# Fitting a minibinder to a helical protein from a Jordarchaeia archaeon

A surface that mixes aromatic rings, small alanines and charged side chains poses a chemical problem: a binder must cover the nonpolar patches closely without stranding the charges beside them. The target here, a carboxymuconolactone decarboxylase family protein from a Candidatus Jordarchaeia archaeon, presents such a surface, mostly on helices.

Target sequence: MSPKGEEALKAFQKFSEEFPEDFKRFTAFAAKPYAFFDPKTRELIITTILATKGYESEFKFHLNELVRNGFTVEELRNLLLLILTYLGAPKFLQVFRWCKEEGKL

Starting binder: MSKSELLLTPKERKGAYEFRDLFIRSFVYSLVKDEGVSKEDAKKVYKKMRKIFDKALEEIEKETEEEEKKQ

The predicted pose of the binder on its target:
Amino acid sequence: MSPKGEEALKAFQKFSEEFPEDFKRFTAFAAKPYAFFDPKTRELIITTILATKGYESEFKFHLNELVRNGFTVEELRNLLLLILTYLGAPKFLQVFRWCKEEGKL
Amino acid sequence: MSKSELLLTPKERKGAYEFRDLFIRSFVYSLVKDEGVSKEDAKKVYKKMRKIFDKALEEIEKETEEEEKKQ
């Protein structure tokens, strides 16, 4: 395995080994919203949060999951309009570009 | 440490496994896209992270079952 793959895994593995009770809490904490929201709603919320934080690769992953769960192009356009309305043109243009790059617009 | 924080209903246990899969898939997706990790190595990372999660989820499931027997 490449050094970068080993390094990333090592950090995660150390978290789970050195803080086992906190790792269990992390897992259990996340389980509750995953049980509460249907997948389309959950992925919409996650994708929108990631857009506001500028996490490009994570946004693109969850955008793909959102579309796989039935989000339409029309719904995506309206999401982008809300982003424009509440976050402004620079963020809108950034997210619009990401959607185009993933082939979802 | 409160054990109630770790107790999961059957629906929440299913949610935990879905979270596990999506969290790991998102993690390895970013490794491939941002760090240049090969798809073959991403599969190895996925499998190892899945085992780590499964150990924790098995412990949570045992604790949940023990608490349900008290009720």
């Amino acid at each position: 395995m490449s050094p970068k793959g080993e390094e990333a895994l090592k950090a995660f593995q150390k978290f789970s080994e050195e803080f086992p009770e906190d790792f269990k809490r992390f897992t259990a904490f996340a389980a509750k919203p995953y049980a509460f929201f249907d997948p389309k709603t959950r992925e919409l919320i996650i994708t929108t949060i990631l857009a506001t934080k500028g996490y490009e690769s994570e946004f693109k992953f969850h955008l793909n999951e959102l579309v796989r769960n039935g989000f339409t192009v029309e719904e995506l356009r309206n999401l982008l309009l809300l982003i424009l309305t509440y976050l402004g043109a620079p963020k809108f243009l950034q997210v619009f570009r990401w959607c185009k790059e993933e082939g979802k617009l | 440490m409160s054990k109630s924080e770790l107790l999961l209903t059957p629906k929440e246990r299913k949610g935990a496994y879905e979270f596990r899969d999506l969290f790991i898939r998102s993690f390895v997706y970013s490794l491939v896209k941002d760090e240049g990790v090969s798809k073959e190595d991403a599969k190895k990372v996925y499998k190892k992270m899945r085992k780590i999660f499964d150990k924790a989820l098995e412990e949570i499931e045992k604790e949940t079952e023990e608490e349900e027997k008290k009720q």

The binder has 71 residues, forming a leading loop and two helices joined by a short loop. All structures and binding effects described here are computed, and none is measured. Each mutant is compared with the baseline, the best design up to that point. Residues belong to the binder unless marked as the target's.

## E12D, A16I and F19I

E12 forms a salt bridge with target K32, A16 grazes target A31, and F19 packs against target F26, A30 and Y34. This mutant is a far poorer predicted binder, with no reliable placement on the target. Replacing a flat ring with branched isoleucine may spoil the fit, though crowding at position 16 or the shorter acid could also contribute.

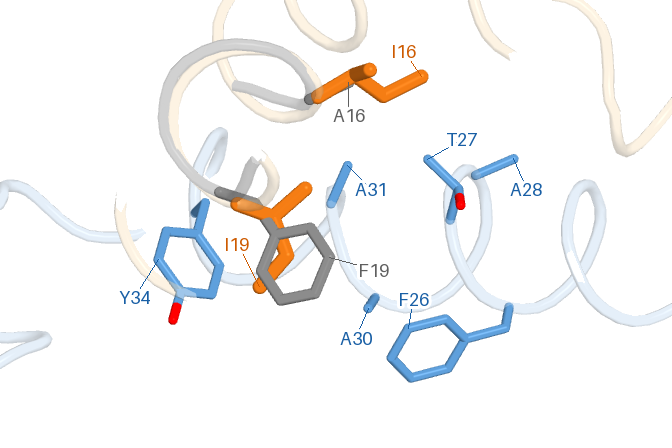
F19I and A16I near target F26, A30, A31 and Y34, with old side chains gray, new ones orange and target residues blue. Dashes in these pictures mark polar contacts in a single prediction; the text follows the consensus of the predictions, so the two can differ.

## K11R and K44R

K11 rests on target A35 and hydrogen-bonds to its backbone, while K44 only brushes target M1. The pair is predicted to be neutral. R11 keeps the packing without the hydrogen bond and R44 stays peripheral, so that bond seems dispensable.

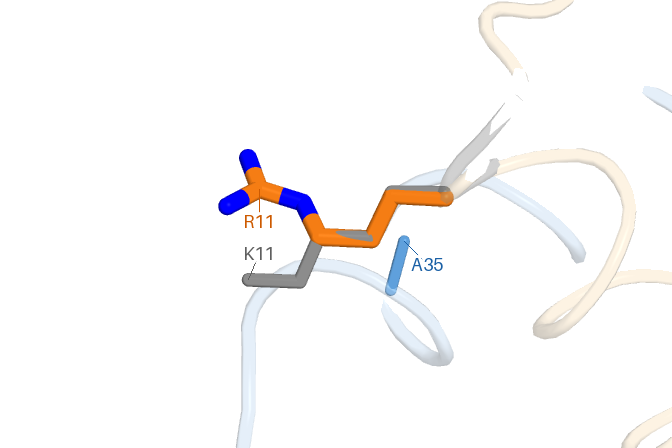
K11R beside target A35.

## E5D, S30V, A42G and V45A

E5 pairs with target R25, S30 hydrogen-bonds to target E58, V45 packs on target M1, and A42 has no lasting contact. Predicted affinity rises, and this mutant becomes the baseline.

D5 loses the salt bridge, V30 lies against target S57 and E58, and A45 makes only glancing contacts. Nearby, E35 and D41 form new hydrogen bonds to the backbone of target S2 and M1, respectively. Smaller side chains in helix 2 may let the target's N-terminus settle, but no single mutation can be credited.

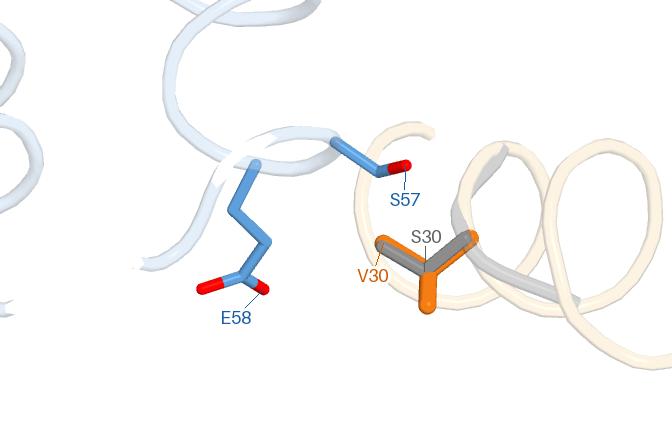
S30V beside target S57 and E58.

## F19L and F53S

F19 sits against target F26, A30 and Y34, and F53 against target F12, F23, F26 and T27. Predicted affinity falls sharply, and no dependable complex emerges. Both rings meet target F26, so removing them together probably hollows out the nonpolar center of the interface.

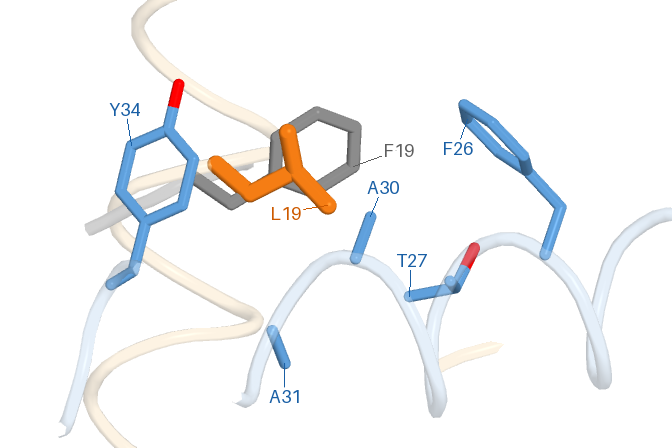
F19L among target F26, A30 and Y34.

## F27Y, Y29E, K48P and E59M

F27 touches target A8, Y29 covers target S57 and F61, K48 packs on target L9, and E59 forms a salt bridge with target K24. The mutant ranks far lower. Y27 barely reaches its alanine, E29 keeps only target F61, and M59 cannot pair with a charge. P48 still touches target L9, but proline lacks the backbone NH that a helix uses, so distortion may add to these losses.

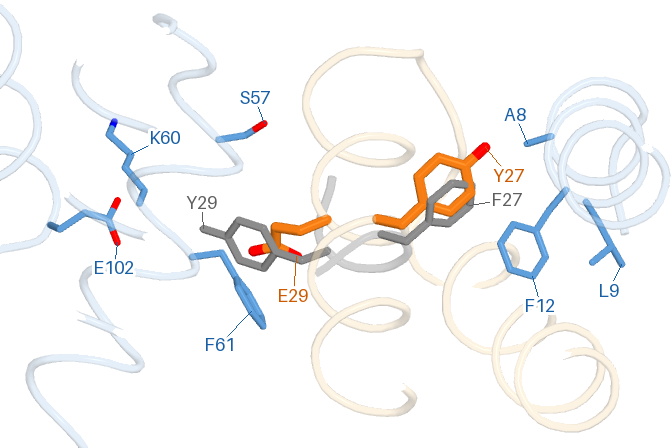
Y29E and F27Y with target A8, F12, S57 and F61.

## L22T and E67I

L22 packs against target Y34, F61 and E65, whereas E67 lies away from the interface. Predicted affinity is essentially unchanged. T22 retains only target Y34, suggesting that leucine's longer reach adds little.

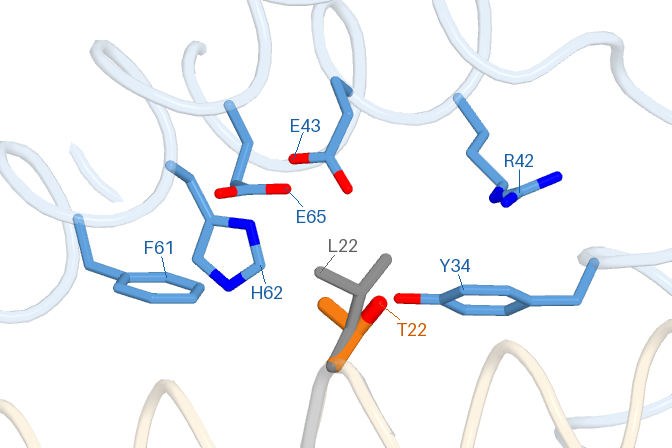
L22T near target Y34, F61 and E65.

## K48P and F53S

K48 lies on target L9, and F53 fills the space among target F12, F23, F26 and T27. Together the mutations are predicted to diminish binding. S53 reaches only target F23, while P48 keeps its contact. Lost aromatic packing and a strained helix are both plausible causes. F53S fares worse alongside F19L than it does here, hinting that F19 matters in its own right.

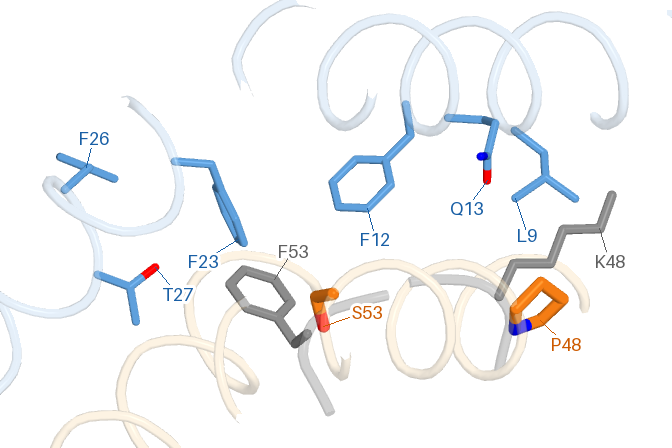
F53S and K48P facing target L9, F12, F23, F26 and T27.

## L7M, R25E, S26Y and E63D

L7 grazes target K32, R25 and S26 both touch target F61, and R25 and E63 form salt bridges with target E65 and K24, respectively. This is a poorer predicted binder.

M7 and D63 behave much like their predecessors, but E25 puts a negative charge beside target E65. Y26 spreads over target E58, F61 and H62, while L22 loses target Y34 and F61. Repulsion, crowding or both could be responsible.

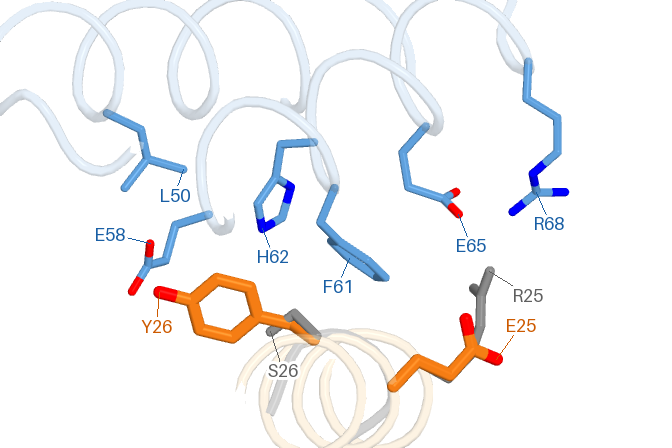
R25E and S26Y near target E58, F61, H62, E65 and R68.

## D41L and I60V

D41 hydrogen-bonds to the backbone of target M1, and I60 packs on target K24. The combination is predicted to be deleterious. Both replacements still touch their partners, but leucine's side chain cannot hydrogen-bond, and L57 slips off target T27. Helix 2 may be held less securely at both ends.

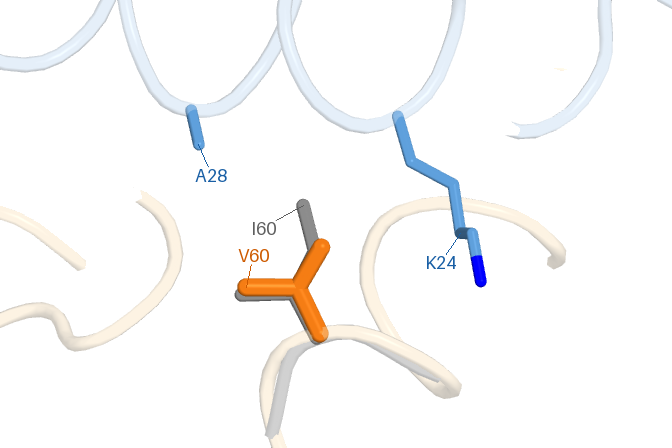
I60V near target K24 and A28.

## L22T and E35Y

L22 contacts target Y34, F61 and E65. E35 packs on target K4 and hydrogen-bonds through its backbone to target S2. This pair is predicted to boost binding and becomes the baseline.

T22 again keeps only target Y34. Y35 preserves the glutamate's contacts and extends over target G5 and A8, while F27 gains target F12. Because L22T was neutral alongside E67I, E35Y is the likelier contributor, whether by adding a ring or by removing an acid.

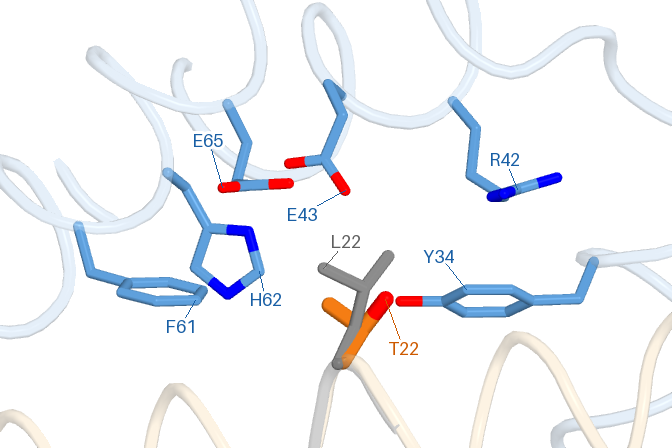
L22T among target Y34, F61 and E65.

## L7M, L8Q and F19I

The backbone of L7 hydrogen-bonds to target K32, L8 covers target A28 and A31, and F19 meets target F26, A30 and Y34. Predicted affinity falls steeply. M7 shifts to target A28, polar Q8 disengages, and E12 loses its salt bridge. I19 no longer reaches target F26, suggesting that isoleucine cannot fill the ring's place, although the loop changes may share the blame.

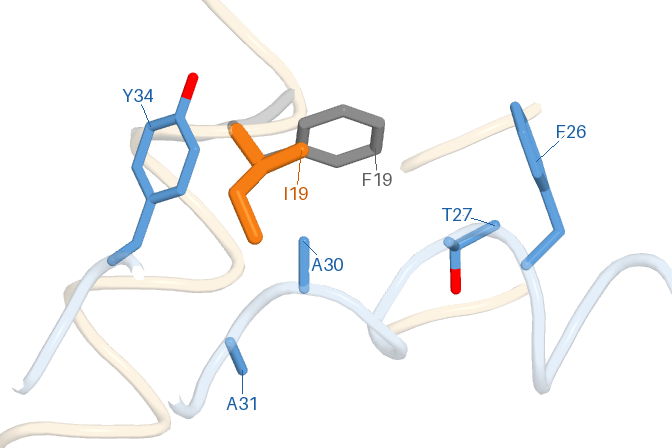
F19I facing target F26, A30 and Y34.

## S2D and L8M

S2 skims target R25, and L8 packs on target A28 and A31. The mutant ranks about level with the baseline. D2 makes no lasting contact and M8 only brushes target A31, so close packing by this part of the loop appears optional.

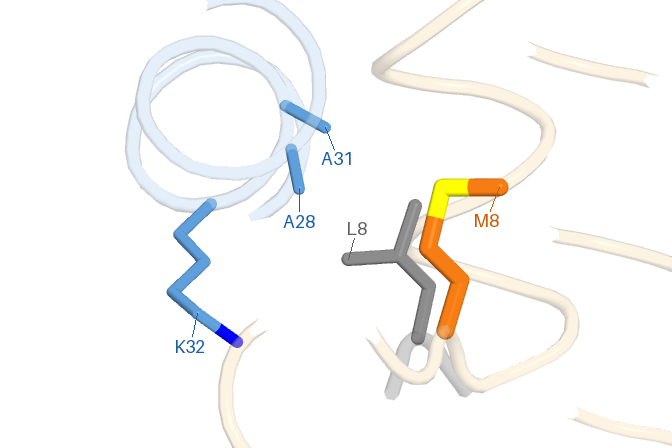
L8M near target A28, A31 and K32.

## G15E, A16Y, F19L and F53M

G15 lies just off target A31, Y34 and A35, and A16 just off target A31. F19 and F53 flank target F26. The mutant is predicted to be strongly deleterious, and its position on the target is uncertain. Large side chains at 15 and 16 probably obstruct the helices' close approach, while leucine and methionine may be poor substitutes for the rings.

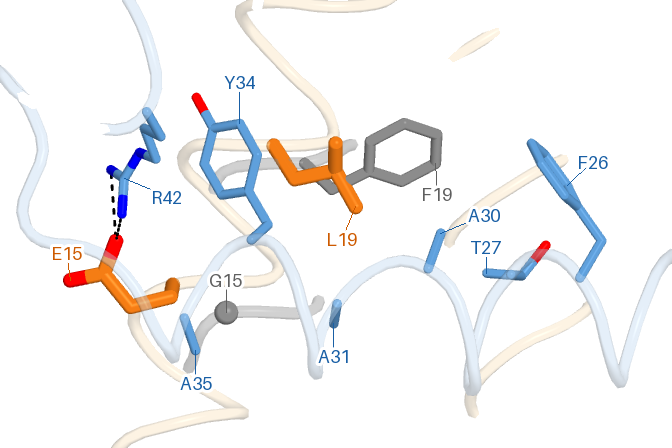
F19L and G15E near target F26, A30, A31, Y34 and A35.

## I24T, V32K and Y35K

I24 and V32 have no steady partners on the target, while Y35 covers target K4, G5 and A8. The mutant is a better predicted binder and is carried forward as the baseline.

K35 keeps target K4 and the backbone hydrogen bond to target S2, but gives up the ring's other contacts. The contacts do not explain the gain. Making positions 24 and 32 polar may suit the binder itself, and position 35 apparently does not need a ring.

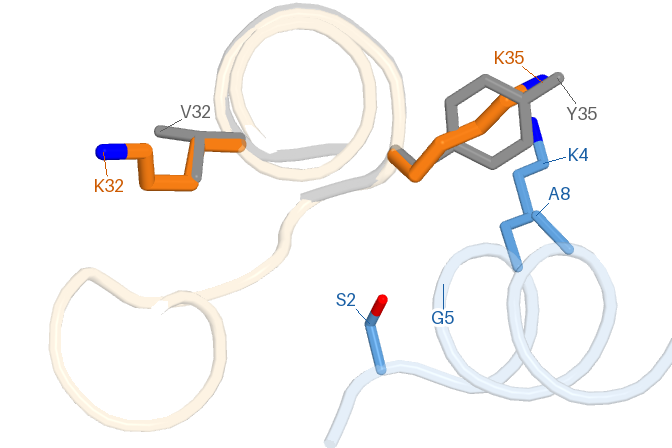
Y35K and V32K with target S2, K4, G5 and A8.

## F23L and S26L

F23 packs against target F12 and F26, and S26 against target F61. The mutant ranks lower. L23 loses target F12, while L26 reaches target E58 and H62 as well as F61, and V30 leaves target S57. Leucine may be too small at one position and too bulky at the other.

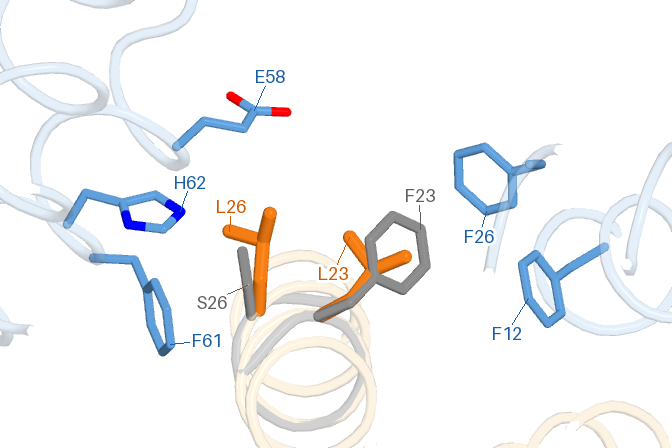
S26L and F23L with target F12, F26, E58, F61 and H62.

## M1A, S26L, G36N and K48Y

M1 rests on target R25, S26 on target F61, and K48 on target L9 and Q13, while G36 grazes target S2. These mutations are predicted to diminish binding greatly.

A1 barely meets its partner, Y48 loses target Q13, and L26 adds target E58. Along helix 1, F27, V30 and D34 all lose contacts, as expected if leucine props the helix away. Losing a flexible glycine in the connecting loop could also hurt.

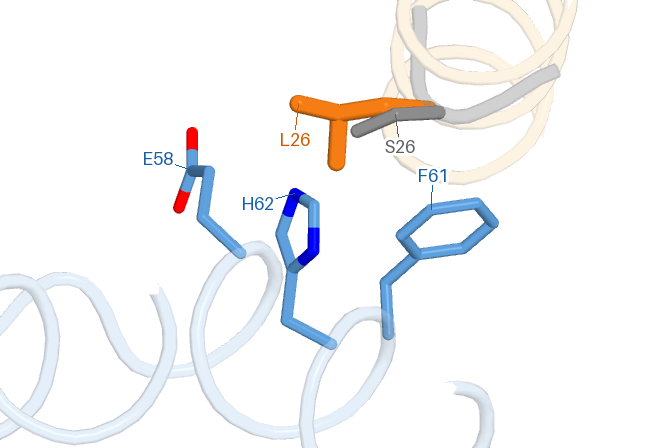
S26L beside target E58, F61 and H62.

## E18D, S26T, V30S and K44E

E18 forms a salt bridge with target R42, S26 touches target F61, V30 packs on target S57 and E58, and K44 has no steady contact. The net effect is predicted to be neutral.

D18 trades the bridge for packing on target Y34, and S30 loosens its contacts. T26 adds packing on target E58 and H62 and hydrogen-bonds to the histidine. A small hydroxyl side chain seems to fit here, though gains and losses may cancel.

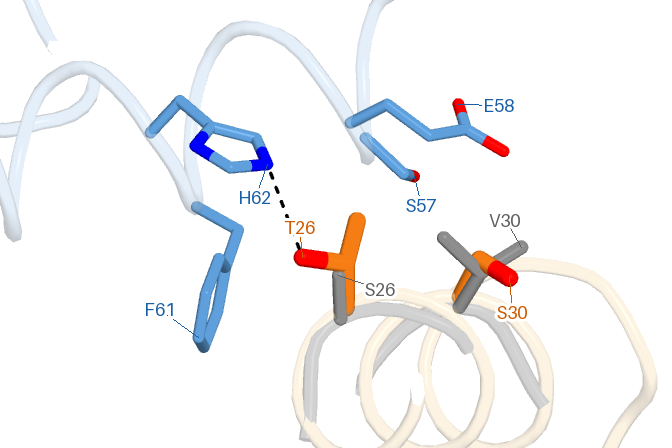
S26T and V30S near target S57, E58, F61 and H62.

## M1V, R25G and R50K

M1 packs on target R25, and R50 has no lasting partner. The binder's R25 lies on target F61 and pairs with target E65, but also sits near the positive target R68. Predicted affinity holds steady. V1 and G25 make only faint contacts. Removing the arginine eliminates a repulsion along with an attraction, which may explain the small net effect.

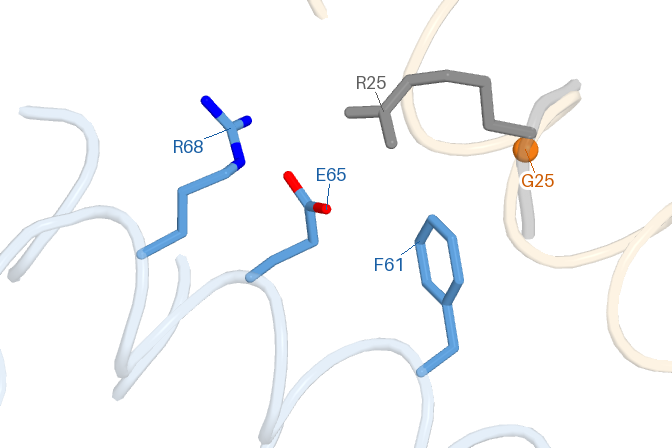
R25G near target F61, E65 and R68.

## K48I and E63T

K48 packs on target L9 and Q13, and E63 forms a salt bridge with target K24. The mutant ranks about the same. I48 keeps both contacts, suggesting that lysine serves here through its hydrocarbon stem. T63 disengages, perhaps cheaply because E59 also pairs with target K24.

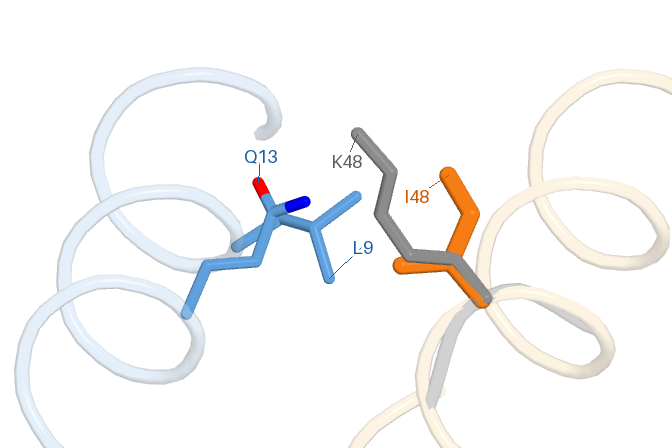
K48I beside target L9 and Q13.

## The resulting design

The best design is the baseline established by I24T, V32K and Y35K. Relative to the start, it carries E5D, L22T, I24T, S30V, V32K, E35K, A42G and V45A. It is a far better predicted binder, with a confidently modelled interface.

Final binder: MSKSDLLLTPKERKGAYEFRDTFTRSFVYVLKKDKGVSKEDGKKAYKKMRKIFDKALEEIEKETEEEEKKQ

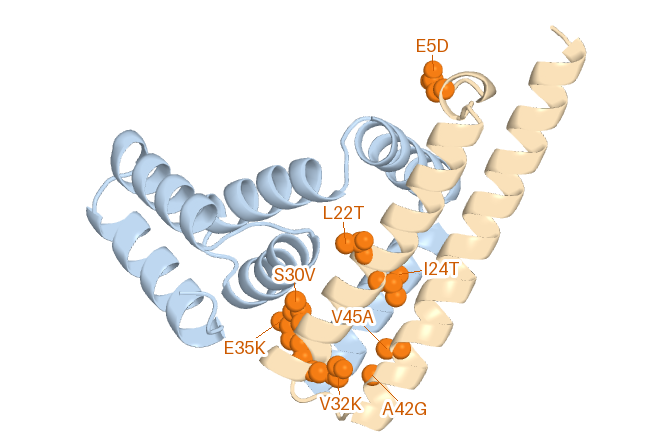
The final complex, with the target pale blue, the binder pale orange and side chains that differ from the start as orange spheres.

## What this target wants from a binder

The predictions favor an aromatic center, with F19, F23 and F53 gathered around target F26 and reaching target F12, F23 and Y34. Every mutant that replaces one of these rings ranks lower, although each also carries other mutations. F27, M49 and I52 extend this nonpolar surface over target F12, and Y29 covers target F61.

Where the helices approach closely, the predictions favor small residues: glycine and alanine at 15 and 16, and serine or threonine at 26. At the edges, they support keeping D41 for the backbone of target M1, isoleucine at 60, and E12 and E59 opposite target K32 and K24. Lysine or tyrosine at 35 appears in better predicted binders than glutamate does, while the salt bridges from positions 18, 25 and 63 seem dispensable.

The changes to avoid, on these predictions, are shrinking the central rings, adding bulk at 15, 16 or 26, placing an acid beside target E65, and putting proline into helix 2.